# Design review: a nanobody against a Bacteroidota DUF7660 domain-containing protein

Target sequence: MTRKEFIEFIKEFRNDLENNKSEWENQTLENFLEAMERYTEDIQGYYDNFDFKMNADEPSWENFMNILIGSSIYE

Starting nanobody: EVQLVESGGGVVQPGGSLRLSCAASGWLAGYLVISWVRQAPGKGPEWVSSIRGYSDHTLYADSVKGRFTISRDNSKNTLYLQMNSLRPEDTALYYCARDNGVGGDRGDPSGYDHSSQGTLVTVSS

In silico complex, binder last:
């Protein structure tokens, strides 16, 4: 995943918040950041369950994107 | 609310082919994994295939590898399942489901989020 692709993701992610807000569990910055902390801790388990062969300990645009998506809905 | 609507099911003879579609009312690529799940009468849900929302990485159950192909068209918010060489044991209700990292386990798809009843595939002579 490239930086340009990540920018396009962020545009779509913002549009989703605007147009589909009721589907977001975490709609405030405070709730989103709290959920991001917990999801970043847990995301390796998700990768392992789906055999994605990804390492959450290695920084990448794809890991950052996955953390953001999970943070919107992680309870 | 994002709705998922399946179509393309029907009755087909063994060895036949069907193409299932799953139309999303919203942003399909905003999910980490989009999956096809099937449920035969009197059985629990069985994971069939998955594709990632932002890559072409695909996964298949062993029972369907080489016969089924999952794909998506993000410009149309639509997921597809091409089913070839169909067998009687493929008879099931097929539905598409989303996962954003909160219910994800290929071995137990009961936690996946879905919003419709699915489309029935019947393989019989």
């Amino acid at each position: 995943m490239t930086r340009k692709e990540f920018i396009e993701f962020i545009k779509e992610f913002r549009n989703d918040l605007e147009n589909n807000k009721s589907e977001w569990e975490n709609q405030t910055l405070e709730n989103f950041l709290e959920a991001m902390e917990r999801y970043t801790e847990d995301i390796q388990g998700y990768y392992d369950n789906f055999d994605f062969k990804m390492n959450a300990d290695e920084p990448s645009w794809e890991n950052f994107m996955n953390i953001l998506i999970g943070s919107s809905i992680y309870e | 609310e994002v709705q998922l609507v399946e179509s393309g099911g029907g009755v087909v003879q063994p060895g036949g082919s069907l193409r299932l579609s799953c139309a999303a009312s919203g942003w399909l690529a905003g999910y980490l994994v989009i999956s096809w799940v099937r449920q035969a009468p009197g059985k629990g849900p069985e994971w069939v295939s998955s594709i990632r929302g932002y890559s072409d990485h695909t996964l298949y159950a062993d029972s369907v590898k080489g016969r089924f192909t999952i794909s998506r068209d993000n410009s149309k918010n639509t997921l597809y399942l091409q089913m070839n060489s169909l067998r009687p044991e493929d008879t099931a209700l097929y539905y598409c489901a989303r996962d954003n990292g909160v219910g994800g386990d290929r071995g137990d798809p009961s936690g996946y989020d879905h919003s419709s009843q699915g489309t029935l595939v019947t393989v019989s002579s």

The site is largely helical and rich in aromatic residues. The starting binder covers target Phe9 and Phe13 beside the acidic Glu12 and Asp16, a cluster of target Tyr46, Phe50 and Phe52, and a stretch of the target from Glu62 to Tyr74.

All structures and outcomes here are computed rather than measured, and real binding may differ. Numbering is sequential along each chain and follows no antibody scheme. Every mutation is in the binder and is made on the parent sequence, the best design so far.

## 1. Val33Tyr, Tyr54Trp, Arg106Leu

Val33 sits against target Tyr46, Phe50 and Phe52, and Arg106 also meets that Phe50. Tyr54 touches target Phe9 and Met65 and hydrogen-bonds to Glu12. Under these mutations, predicted affinity goes down. No reliable pose emerges, so the loss cannot be traced to any one of them.

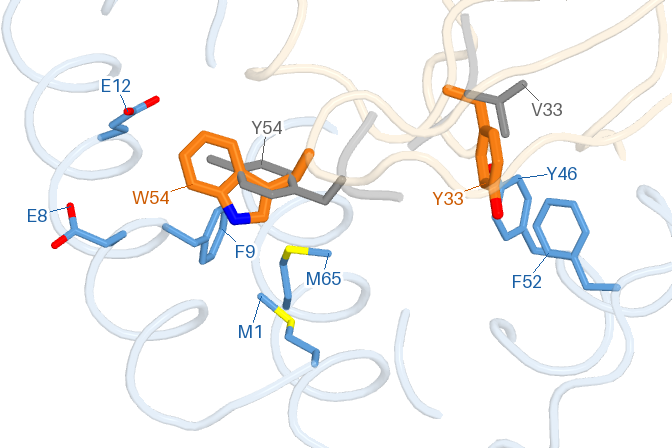
Tyr54Trp and Val33Tyr near target Phe9, Glu12, Tyr46 and Phe52, with old side chains gray, new ones orange and target residues blue. The close-ups each come from a single predicted structure, whose polar contacts are dashed; a bond that most other predictions lack is treated as absent in the text.

## 2. Val102Phe

Val102 rests on target Tyr74. The prediction for Val102Phe is a probable wash, and the parent sequence stays. The ring keeps that contact and reaches target Glu75, which suggests room for bulk but little reward.

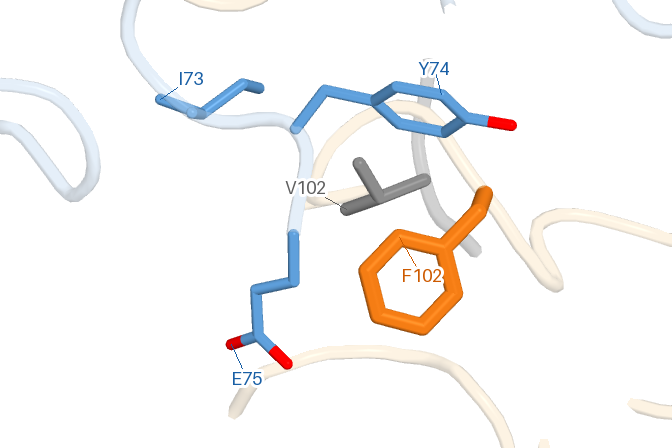
Val102Phe beside target Ile73, Tyr74 and Glu75.

## 3. Leu32Tyr

Leu32 touches target Tyr46, Asn66 and Ile69. The variant's modelled affinity stays about level with the parent sequence, which is retained. Tyr32 keeps only target Ile69, but gains elsewhere, including a hydrogen bond from binder His114 to target Glu23, may compensate.

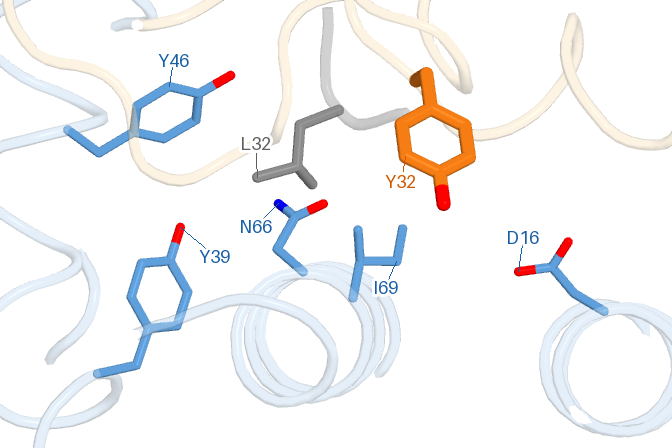
Leu32Tyr with target Tyr46, Asn66 and Ile69.

## 4. Tyr31Phe, Arg52Ile

Tyr31 has no stable contact, while Arg52 lies against target Phe52 and forms a salt bridge with target Glu62. With both mutations, the binder is expected to bind more tightly, and both carry forward. Phe31 remains unengaged, and Ile52 keeps target Phe52 without the salt bridge. Binder Glu1 gains a backbone hydrogen bond to target Glu23. A nonpolar side chain may suit the target's Phe52 ring, though this pair does not separate the two effects.

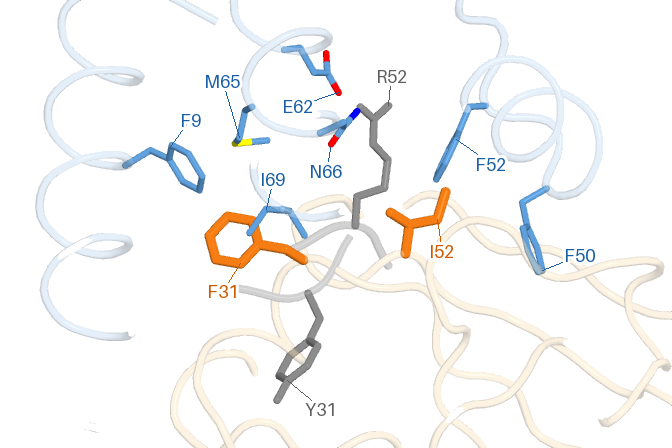
Arg52Ile and Tyr31Phe with target Phe9, Phe52 and Glu62.

## 5. Ile52Arg

Ile52 contacts only target Phe52. Under Ile52Arg, computed affinity goes down. The pose is uncertain, so contacts offer no explanation, but with Phe31 in this binder, isoleucine is preferred to arginine.

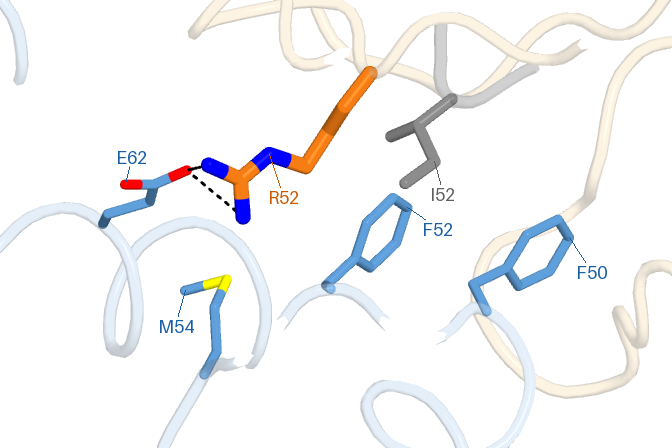
Ile52Arg near target Phe50, Phe52 and Glu62.

## 6. Trp27Phe, His57Asn, Val102Pro

Trp27 spans target Phe9, Glu12, Phe13 and Asp16. His57 grazes target Phe52, and Val102 meets target Tyr74. The computed verdict is a probable impairment. The binder shifts, leaving Phe27 skimming target Asp16 and Asn20 and Asn57 without a partner, although Pro102 adds target Tyr39 and Asp42. Lost tryptophan packing is one plausible cause.

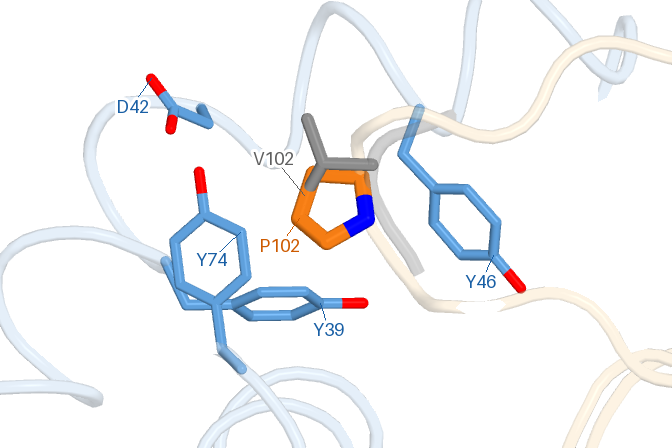
Val102Pro among target Tyr39, Asp42, Tyr46 and Tyr74.

## 7. Trp27Phe

Here only Trp27 changes, where it covers the target helix from Phe9 to Asp16. The variant's predicted affinity sinks below that of the parent sequence. The pose shifts again: binder Phe31 moves onto the helix, and binder Gly101 loses its backbone hydrogen bond to target Tyr39. The smaller ring, now only brushing the target, apparently cannot replace the broad indole.

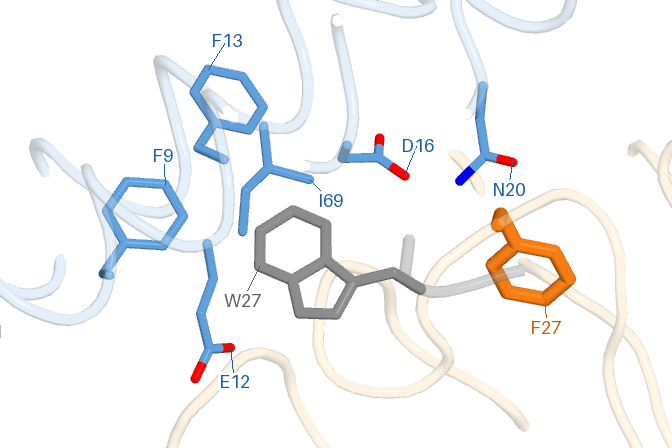
Trp27Phe with target Phe9, Phe13, Asp16 and Asn20.

## 8. Trp27Met

Methionine replaces the same indole over target Phe9 and Phe13. With Trp27Met, the binder is expected to bind less tightly. It cannot be placed with confidence, but the two substitutions together suggest that this position needs a large, flat surface as well as hydrophobicity.

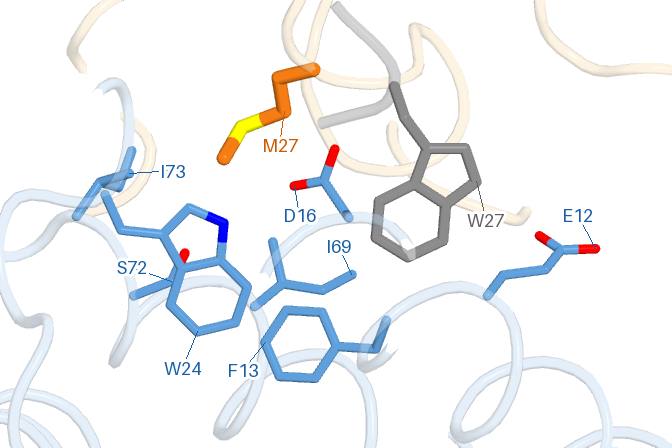
Trp27Met near target Glu12, Phe13 and Asp16.

## 9. Leu32Tyr

In the current parent sequence, Leu32 touches only target Ile69. Under Leu32Tyr, modelled affinity goes down. There is no dependable pose to show why. The same mutation is neutral in design 3, so tolerance for the larger ring seems to depend on binder positions 31 and 52.

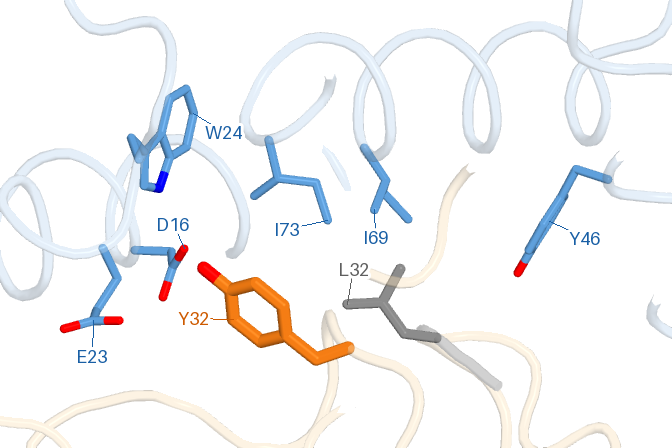
Leu32Tyr with target Tyr46, Ile69 and Ile73.

## 10. Asp105His

Asp105 makes glancing contact with target Asn49. Asp105His is predicted to be a probable impairment. His105 packs more fully against that asparagine, so the contacts do not explain the loss. The aspartate might help shape its own loop.

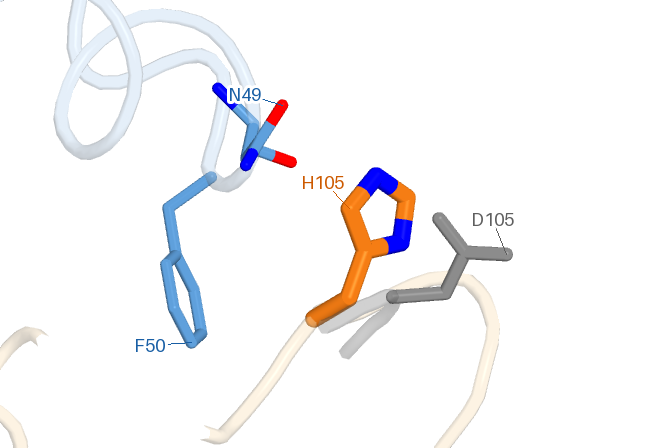
Asp105His beside target Asn49 and Phe50, with the old binder superimposed on the new pose.

## 11. Trp27Phe, Asn100Thr, Val102Pro

Trp27 covers the target's Phe9 helix, Asn100 brushes target Ile73, and Val102 rests on target Tyr74. This variant's computed affinity falls below that of the parent sequence. In a shifted pose, Thr100 settles against target Ile73, and Pro102 gains wider packing and a backbone hydrogen bond to target Asn49. Phe27 again gives up most of the helix, a loss that the added contacts seemingly fail to offset.

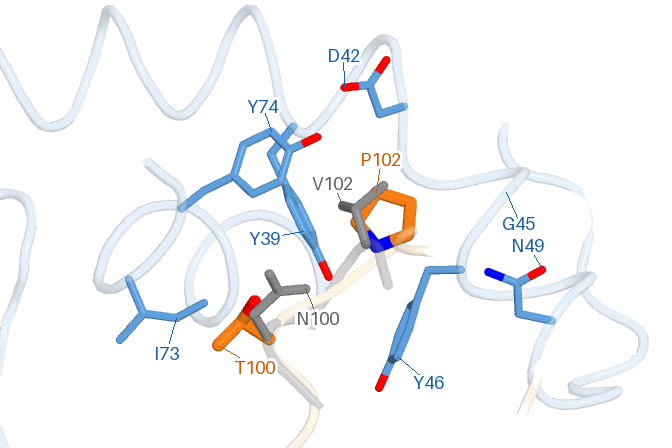
Val102Pro and Asn100Thr with target Tyr39, Asn49, Ile73 and Tyr74.

## 12. Phe31Tyr, Ile52Arg, Ser55Asp

Phe31 and Ser55 have no lasting contacts, and Ile52 touches target Phe52. With these mutations, the binder is expected to bind far more tightly, and this becomes the parent sequence. Tyr31 now lies against target Phe9, Met65 and Ile69. Arg52 keeps target Phe52, regains the salt bridge to Glu62 and adds a hydrogen bond to Asn66.

Two mutations restore starting residues, so Ser55Asp alone separates this design from the lower-ranked start. Its own contacts do not explain the gain, since Asp55 sits near the like-charged target Glu62. It may instead orient binder Arg52 or organize the surrounding loop.

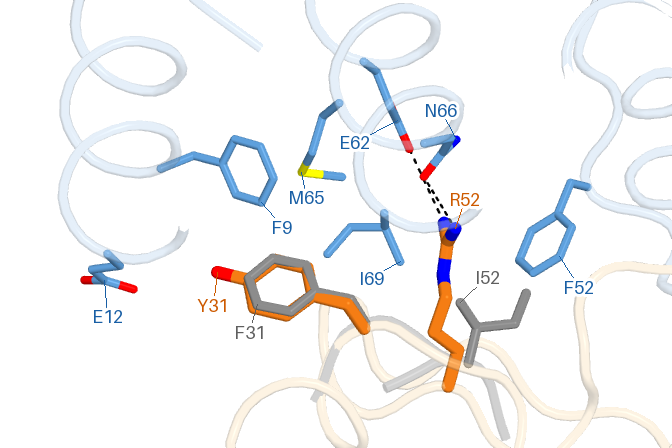
Ile52Arg and Phe31Tyr with target Phe9, Phe52, Glu62, Met65 and Asn66.

## 13. His57Ser, Gly103Trp

His57 now hydrogen-bonds to the target backbone at Phe50 and Asp51 and leans on target Phe52. Gly103 grazes target Gly45 and Tyr46. Under this pair, predicted affinity drops sharply. Neither new residue holds a contact, and binder Arg52 loses its bond to target Asn66. Serine is probably too short to reach the backbone, and tryptophan may distort a loop that needs glycine's flexibility. Either could be responsible.

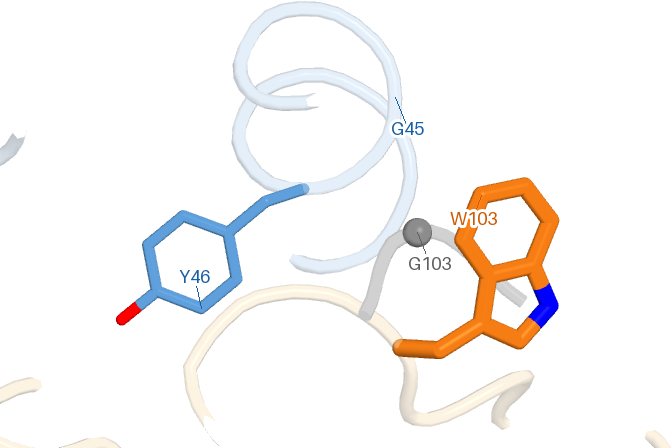
Gly103Trp near target Gly45 and Tyr46.

## 14. Leu28Gly, Tyr31Trp

Leu28 lightly touches a broad target patch that includes Phe13, Trp24 and Ile73. Tyr31 contacts target Phe9, Met65 and Ile69. The modelled result is a probable impairment, and a large one. Gly28 has no steady partner, and Trp31 trades target Ile69 for Glu12. Binder Trp27 and Arg52 lose their hydrogen bonds to target Glu12 and Asn66, respectively. Removing leucine may loosen the loop, or the larger ring may displace it.

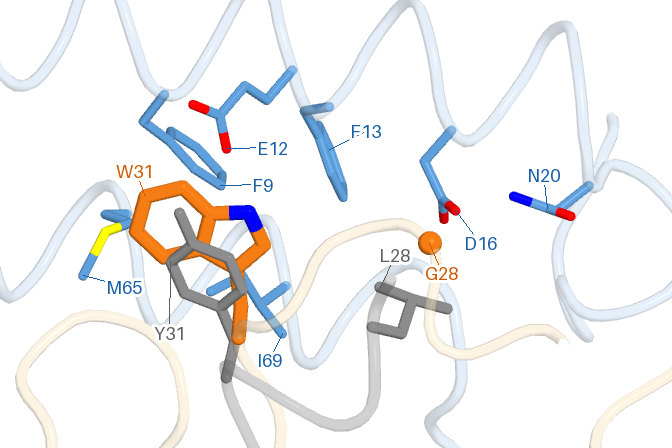
Tyr31Trp and Leu28Gly with target Phe9, Phe13, Met65 and Ile69.

## 15. Arg52Ser, Gly103Arg

Arg52 engages target Phe52, Glu62 and Asn66, while Gly103 skims target Gly45 and Tyr46. The variant's expected affinity sinks far below that of the parent sequence. Ser52 retains only target Phe52, and Arg103 just reaches target Asn49. The binder shifts, and its Trp27 and Tyr31 lose contacts. Losing the polar links at position 52 may matter in this background, but Gly103Arg could also contribute.

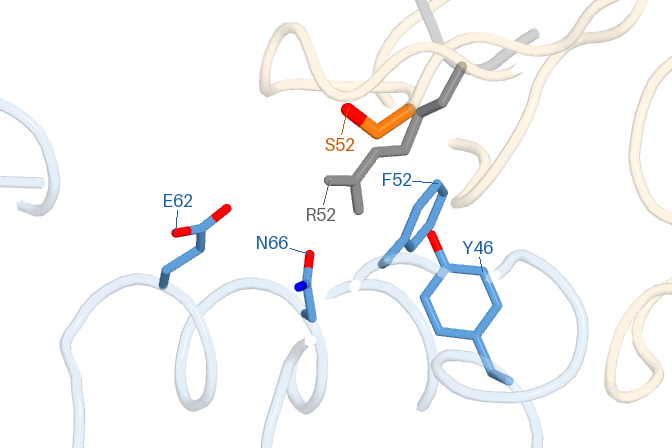
Arg52Ser with target Phe52, Glu62 and Asn66.

## 16. Asp99Asn

Asp99 lies against target Phe50. With Asp99Asn, the binder is expected to bind more tightly, and the mutation is kept. Asn99 makes the same contact with nearly the same shape. A neutral amide is likely cheaper than a carboxylate to shield from water beside an aromatic ring.

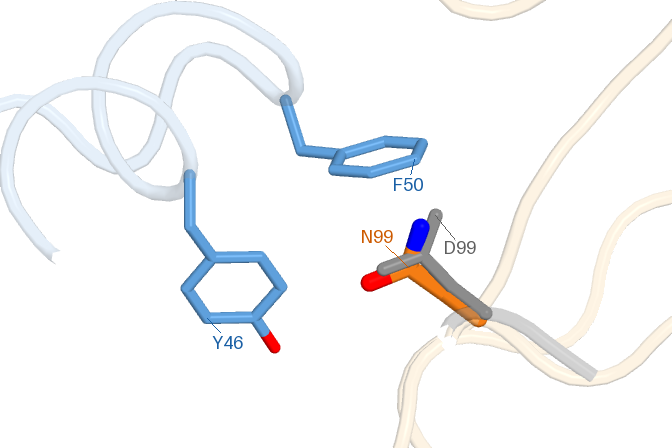
Asp99Asn beside target Tyr46 and Phe50.

## The top-ranked design

Design 16 ranks highest, with a confidently modelled interface and predicted binding far better than the start. Its net mutations are Ser55Asp and Asp99Asn.

Final sequence: EVQLVESGGGVVQPGGSLRLSCAASGWLAGYLVISWVRQAPGKGPEWVSSIRGYDDHTLYADSVKGRFTISRDNSKNTLYLQMNSLRPEDTALYYCARNNGVGGDRGDPSGYDHSSQGTLVTVSS

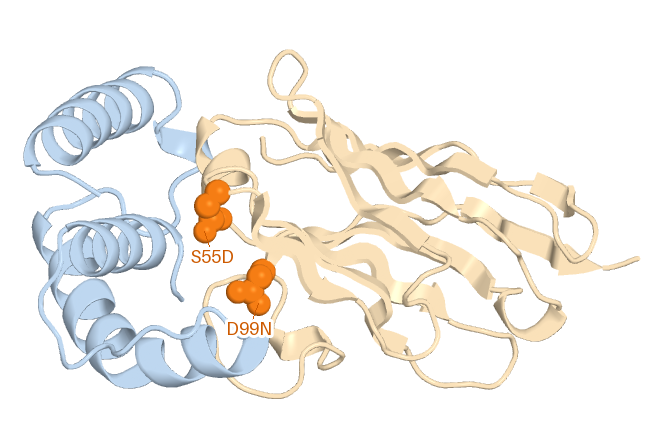
The whole final complex, with the target pale blue, the binder pale orange and side chains that differ from the start as orange spheres.

## What this target wants

The predictions favor broad aromatic cover of target Phe9 and Phe13 by binder Trp27, with Tyr31 alongside reaching target Met65 and Ile69. Around target Phe50 and Phe52, the best binder combines nonpolar Val33 and Leu59, a neutral Asn99, and His57 bonding to the target backbone. Binder Gly104 and Arg106 add hydrogen bonds to target Asn49. Binder Arg52 links to target Glu62 and Asn66, and fares best with Asp55 nearby.

Single mutations argue against smaller residues at binder position 27 and histidine at 105, while extra bulk at 32 or 102 brings no predicted benefit. Replacing binder Leu28, His57 or Gly103, enlarging Tyr31 or cutting Arg52 to serine also looks risky, although that evidence comes only from combined mutations.